# Reshaping a minibinder against a bacterial DNA repair methyltransferase

A tryptophan stands out from a helix near the N terminus of our target, a bacterial methylated-DNA--protein-cysteine methyltransferase. Our 67-residue minibinder gathers side chains from two helices around it. All structures and binding effects described here are computed rather than measured.

Target sequence: MTAPSAKQTSKSREVVWQWFTKTAPLIRWDVIASPLGALYIALTDEGLCNLDFAVAEEHFLQHIDPMARTERDSKDTKKIAGQLEDYFAGKRTAFDLPLDLSRVTTFQYHVLRTTQTIPAGTMWTYGQVAKAIGKPKASRAVGQALGRNPVPIVVPCHRVVASNGQLGGYSGGGGVESKKLLLRLENAL

Starting binder: MRLEVDLSGIDPDDARDIERILAAMRRDLAPLIESEDTLARMEQALLEILEAEMGIRIPRRYVRRRR

Folding the sequences together gives this model.
Amino acid sequence: MTAPSAKQTSKSREVVWQWFTKTAPLIRWDVIASPLGALYIALTDEGLCNLDFAVAEEHFLQHIDPMARTERDSKDTKKIAGQLEDYFAGKRTAFDLPLDLSRVTTFQYHVLRTTQTIPAGTMWTYGQVAKAIGKPKASRAVGQALGRNPVPIVVPCHRVVASNGQLGGYSGGGGVESKKLLLRLENAL
Amino acid sequence: MRLEVDLSGIDPDDARDIERILAAMRRDLAPLIESEDTLARMEQALLEILEAEMGIRIPRRYVRRRR
């Protein structure tokens, strides 16, 4: 006799499922047009957590927090989108946005926060960033940390270049050409 | 019964997330946890959800109460 053979969802399972769906972090995201193409932005309650471009939407969504529910939302992202639009229009060079850097390592955090202090129109070398964080021999590790920058443009990793005057690699989508565009917009090239 | 979870073969960042989420559930649902059996069932349900969401397998087993 198999009429009641399907396992009933237990009370415990239903309670846990409802708890999980209400408490799983909600990441709100949107896409805006830019000279770099489609620009994807995502935020948590703590602030901007991801910015990416030159990627497919599916790639962007798969690579933010896998434990998160995602929702496209132009309301909560409006401030971020507006500042980015003003930046690309040449109306601003610094951002006033809270960041959620809770998923980066302590070393990367210091690299990113130091990089935030580099003014538009200025370029630092990887070695200058390494010196500024108190680890003057760590320029290669600085480059790796900048390569994993979750919020390029807002944390301006494009302003960090090789000591020989070459641009070095670029952590954001679009490669070196995107880095050149950002530096030209800022009158650093 | 209690649930013993084996995170030793899981990526350390995922393991930390699993432990954090289990702890959060225990804290938030504490008024509903009437017994060790209820806790074990809730933990099993959460691990099934996490396996689906994270695309991994989380080894565990039920064990009898000790002490």
């Amino acid at each position: 006799m198999t009429a009641p053979s399907a396992k009933q969802t237990s009370k415990s399972r239903e309670v846990v499922w409802q708890w999980f769906t209400k408490t799983a972090p909600l990441i709100r995201w949107d896409v805006i047009a830019s000279p770099l193409g489609a620009l994807y932005i995502a935020l948590t309650d703590e602030g901007l957590c991801n910015l990416d471009f030159a990627v497919a939407e599916e790639h962007f969504l798969q690579h933010i927090d896998p434990m998160a529910r995602t929702e496209r939302d132009s309301k909560d992202t409006k401030k971020i989108a507006g500042q980015l639009e003003d930046y690309f229009a040449g109306k601003r060079t610094a951002f006033d946005l809270p960041l959620d850097l809770s998923r980066v390592t302590t070393f990367q955090y210091h690299v990113l926060r130091t990089t935030q202090t580099i003014p538009a129109g200025t370029m630092w070398t990887y070695g200058q960033v390494a010196k500024a964080i108190g680890k003057p021999k760590a320029s290669r590790a600085v480059g790796q940390a900048l390569g994993r920058n979750p919020v390029p443009i807002v944390v301006p990793c494009h302003r960090v270049v090789a000591s020989n005057g070459q641009l070095g690699g670029y952590s954001g989508g679009g490669g070196v050409e995107s880095k050149k565009l950002l530096l030209r917009l800022e009158n650093a090239l | 019964m209690r649930l013993e979870v084996d995170l030793s073969g899981i990526d350390p960042d995922d393991a930390r997330d699993i432990e954090r989420i289990l702890a959060a559930m225990r804290r938030d649902l504490a008024p509903l946890i009437e017994s060790e059996d209820t806790l074990a069932r809730m933990e099993q349900a959460l691990l099934e959800i996490l396996e689906a969401e994270m695309g991994i397998r989380i080894p565990r087993r039920y064990v009898r109460r000790r002490r």

That tryptophan, W19, meets I21, A24, M25, D28 and L29 of the binder's helix 1, and L46 of helix 2. Helix 2 also lies against target R13, V16, W17, F20 and M67. Each mutant is made from, and compared with, the best design so far, called the parent. Substitutions always refer to the binder.

## 1. I49V+E53I

I49V+E53I, applied to the starting binder, yields predicted binding about equal to the parent's. On helix 2, the shorter valine keeps target W17 and F20 but loses V16. Isoleucine rests on target F20, as glutamate did, and adds P66. Gains and losses may cancel, and the parent stays.

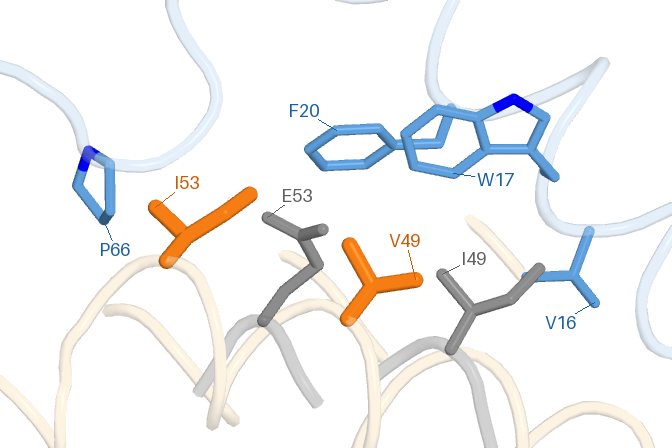
I49V+E53I beside target V16, W17, F20 and P66, with old side chains gray, new ones orange and target residues blue. Here and below, any dashes link polar atoms that lie close in one sampled model; only those that persist from model to model count as bonds in the text.

## 2. A24I+A45R+E53Y

Between A24I+A45R+E53Y and the parent, the predicted binding advantage goes to the parent. There, A24 touches target W19, A45 sits against R13 and V16, and E53 meets F20. The mutant cannot be placed reliably, so its contacts are unknown. A long, positive side chain beside target R13 is one plausible problem.

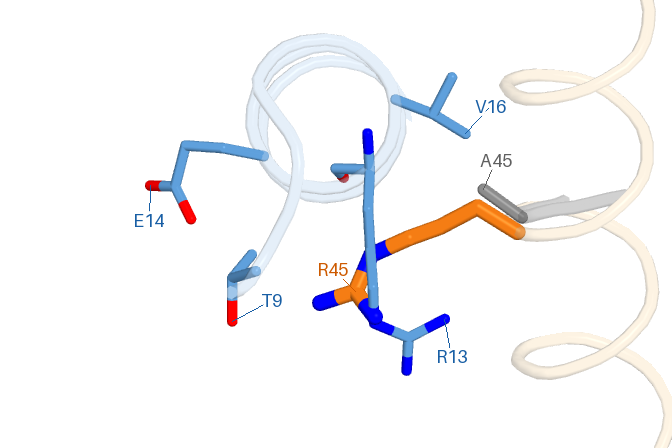
A45R overlaid on the parent's pose, with target T9, R13, E14 and V16.

## 3. M25F+D28M+E48Y

In the M25F+D28M+E48Y mutant, the binder's modelled hold is weaker, so the parent stays. Binder M25 normally lies against target V16 and W19, D28 hydrogen-bonds to W19, and E48 forms a salt bridge with R13. No trustworthy pose emerges, but removing both carboxylates presumably sacrifices those polar pairings.

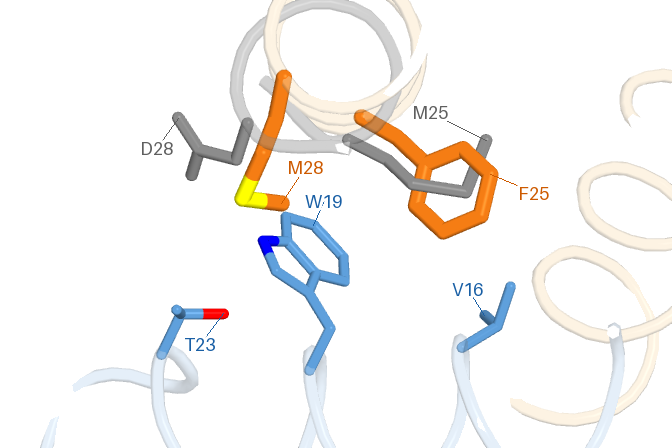
D28M and M25F overlaid on the parent's pose, with target V16, W19 and T23.

## 4. R41Q+M42F

R41Q+M42F yields a binder predicted to be tighter. On helix 2, R41 only grazes target S12, whereas glutamine hydrogen-bonds to it and touches P4. M42 reaches target V16, while phenylalanine spreads across S12, V15 and V16. Elsewhere, binder R20 gains a salt bridge with target D65.

The broad ring probably covers this partly hydrophobic surface better, though the pair shares the credit. Both substitutions carry forward.

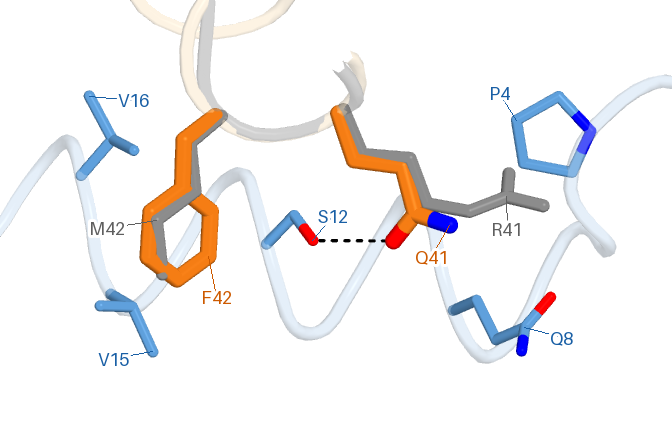
R41Q+M42F with target P4, Q8, S12, V15 and V16, the old binder overlaid on the new pose.

## 5. F42R+A45V

Set F42R+A45V against the parent, and the parent has a large predicted advantage. The mutant's placement is uncertain. Arginine would bring charge to target V15 and V16, where F42 offers a nonpolar ring, and a branched valine may crowd A45's spot against target R13 and V16. Neither is kept.

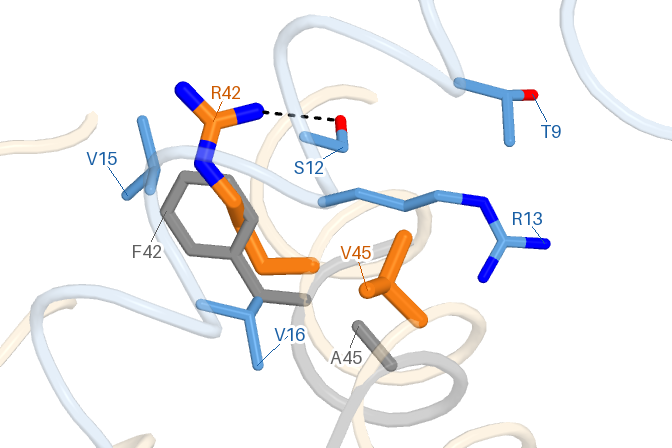
F42R+A45V with target T9, S12, R13, V15 and V16.

## 6. M1L+D17W+M25R

With M1L+D17W+M25R, the computed hold is far weaker, and the parent stays. In the parent, loop residue M1 touches the target's own M1 and T2. On helix 1, D17 meets target P66 and pairs with R103, while M25 covers V16 and W19. Without a dependable mutant pose, we can only suspect the lost salt bridge and a charge pushed into a hydrophobic patch.

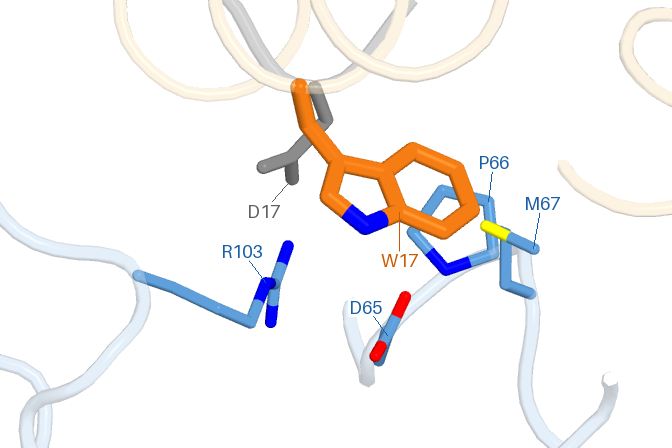
D17W overlaid on the parent's pose, with target D65, P66, M67 and R103.

## 7. D17Q+D28N+Q41N

D17Q+D28N+Q41N yields a binder expected to be much looser, and it is dropped. The substitutions neutralize the binder's partners for target R103 and W19 and shorten its partner for S12. No reliable pose shows which matters, but even conservative changes can evidently be costly together.

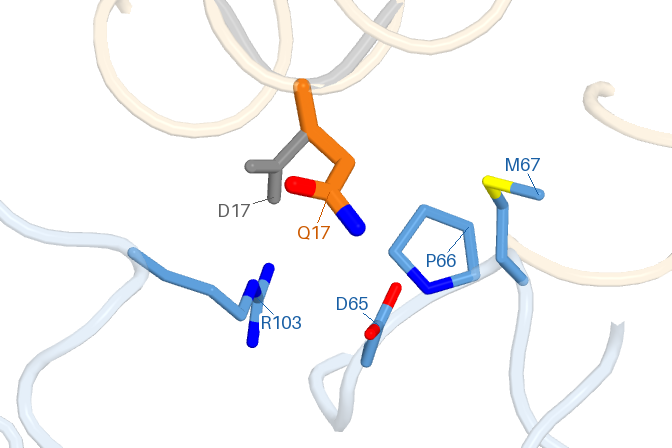
D17Q overlaid on the parent's pose, with target D65, P66, M67 and R103.

## 8. E53R

E53R versus the parent gives the mutant a large advantage in predicted binding. Arginine keeps this helix 2 position's contact with target F20 and adds hydrogen bonds to the backbone of loop residues P66 and A68. Nearby, binder L46 gains target F20, while binder I49 loses V16.

Arginine probably suits the spot because its aliphatic stem can lie on the ring while its guanidinium tip donates to backbone carbonyls, which a carboxylate cannot do. This mutant becomes the parent.

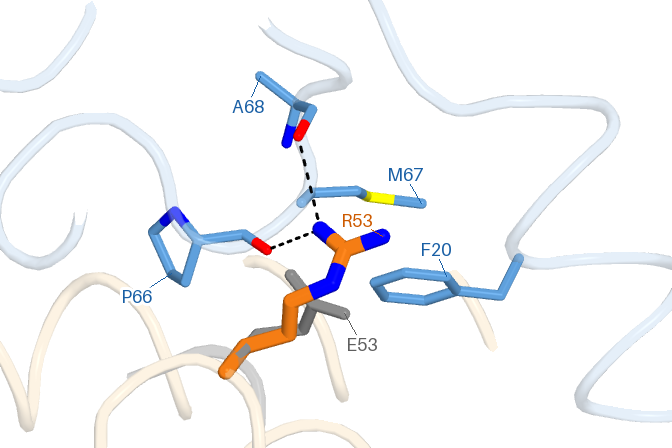
E53R with target F20, P66, M67 and A68.

## 9. T38E+Q44E

In the T38E+Q44E mutant, the predicted hold is essentially unchanged. Neither helix 2 position makes a lasting contact with the target before or after, which likely explains why the added charges matter so little. The parent stays.

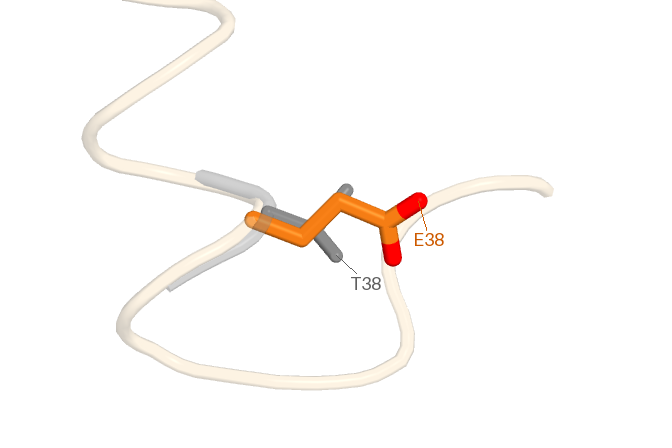
T38E, with no target residue near enough to draw.

## 10. I21N+R53H

I21N+R53H yields a far looser binder in the prediction and is not kept. On helix 1, I21 lies against target P66 and M67, but the polar asparagine retains only M67. Histidine still meets target F20 but lacks arginine's backbone hydrogen bonds. Among other shifts, binder D17 loses target P66. Both substitutions plausibly loosen the grip on the same target loop.

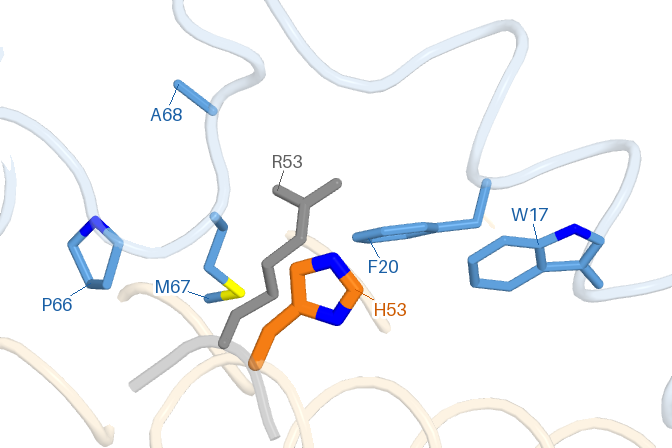
R53H with target W17, F20, P66, M67 and A68.

## 11. F42T

Comparing F42T with the parent, computed binding favors the parent, so F42 stays. Threonine keeps target V16 but gives up S12 and V15. Binder Q41 also loses its hydrogen bond to S12, and binder M25 its contact with V16. This lone substitution suggests that position 42 needs enough bulk to span the patch.

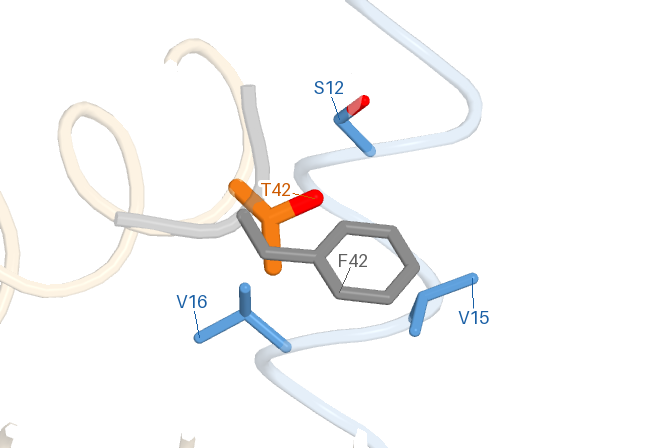
F42T with target S12, V15 and V16.

## 12. R16L+L32I+A45F

In the R16L+L32I+A45F mutant, the modelled hold is much weaker. On helix 1, R16 rests on target T105, whereas leucine only skims R103 and T105. Position 32 hardly reaches target V15 either way. F45 adds target T9 and S12 to alanine's R13 and V16, but binder L46 loses V16.

The ring may wedge the helices apart, though its effect is not isolated. The parent stays.

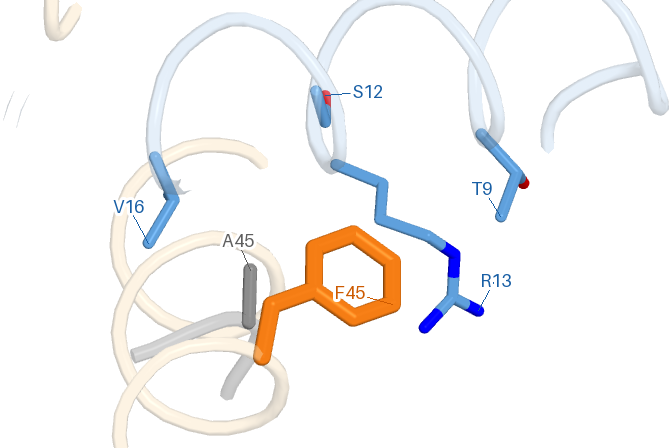
A45F with target T9, S12, R13 and V16.

## 13. D14S+A24Q+I49V

D14S+A24Q+I49V, applied to the parent, yields tighter predicted binding. On helix 1, position 14 has no persistent target contact in either form, while Q24 keeps W19 and extends to M67. V49 touches target W17 and F20, just as isoleucine does.

Glutamine's reach between the target's helix and loop may help, but no mutant tests it alone. All three substitutions carry forward.

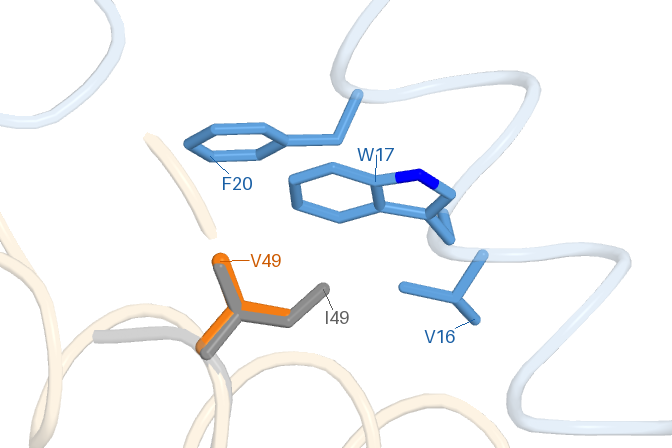
I49V with target V16, W17 and F20.

## 14. F42Y

F42Y against the parent is roughly a tie in predicted binding. Tyrosine covers the same target residues, S12, V15 and V16, suggesting that the ring does the work and the hydroxyl is tolerated. Binder R16 gains a hydrogen bond to the backbone of target V104 without evident benefit. F42 is retained.

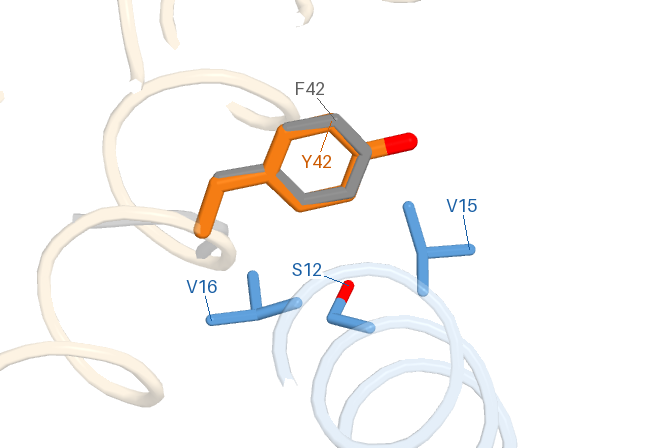
F42Y with target S12, V15 and V16.

## 15. D13E+Q41F

With D13E+Q41F, the expected hold is weaker, and the parent stays. On helix 1, either acid at position 13 forms a salt bridge with target R148. F41 trades the hydrogen bond to target S12 for contacts with P4 and Q8. A bulky ring may suit this rather polar edge poorly, although the contacts do not settle the cause.

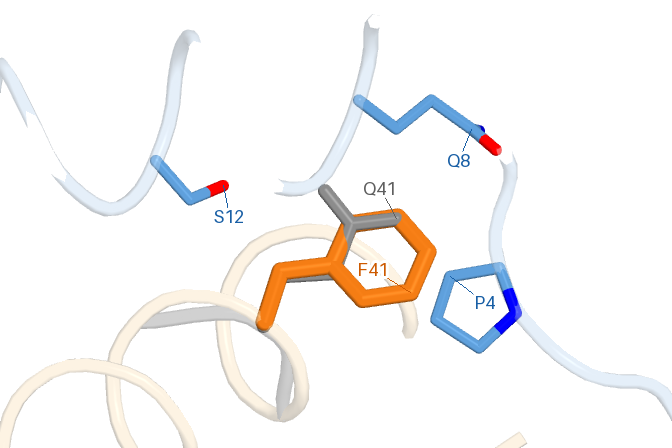
Q41F with target P4, Q8 and S12.

## 16. Q24L+Q41N

Q24L+Q41N yields a binder predicted to be about equivalent to the parent, which is retained. Leucine touches target W19 and M67 as glutamine does, so reach may matter more than polarity at position 24. N41 touches target P4 and loses the S12 hydrogen bond. Either that bond is dispensable or leucine makes up for it.

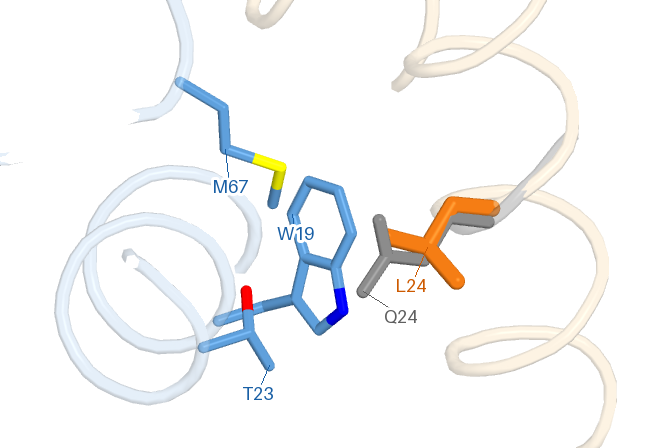
Q24L with target W19, T23 and M67.

## What this target wants from a binder

The best design is mutant 13, which carries D14S+A24Q+R41Q+M42F+I49V+E53R relative to the start. Its predicted binding is far better than the starting binder's, and its interface is modelled with confidence.

Final binder: MRLEVDLSGIDPDSARDIERILAQMRRDLAPLIESEDTLAQFEQALLEVLEARMGIRIPRRYVRRRR

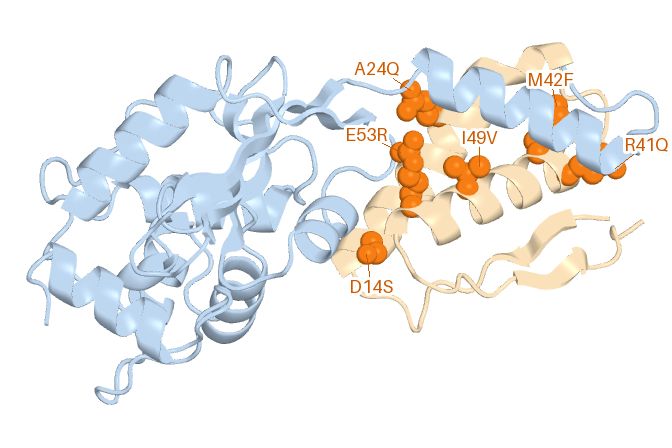
The whole final complex, with the target pale blue, the binder pale orange and side chains that differ from the start as orange spheres.

The predictions favor a largely hydrophobic face against the target's helix. Binder M25, L29 and L46 surround target W19, with D28 supplying a hydrogen bond. Position 42 does best with an aromatic ring, phenylalanine or tyrosine, across target S12, V15 and V16. Valine or isoleucine at 49 covers target W17 and F20.

They also favor a grip on the target's loop from D65 to A68. Arginine at binder position 53 gives the clearest single gain, apparently by linking target F20 to that loop's backbone. Binder I21 lies against the loop, and glutamine or leucine at 24 spans target W19 and M67. Around this core, binder D13, D17, R20 and E48 pair with target R148, R103, D65 and R13, respectively, though none of these salt bridges is tested alone.

The predictions argue against shrinking position 42 to threonine. More tentatively, because the evidence comes from combined substitutions, they disfavor enlarging binder A45, placing arginine at 25 or 42, making 21 polar, putting a large ring at 41, and removing the acids at 17 and 28. Added negative charge at 38 and 44, which lack lasting target contacts, brings no predicted benefit.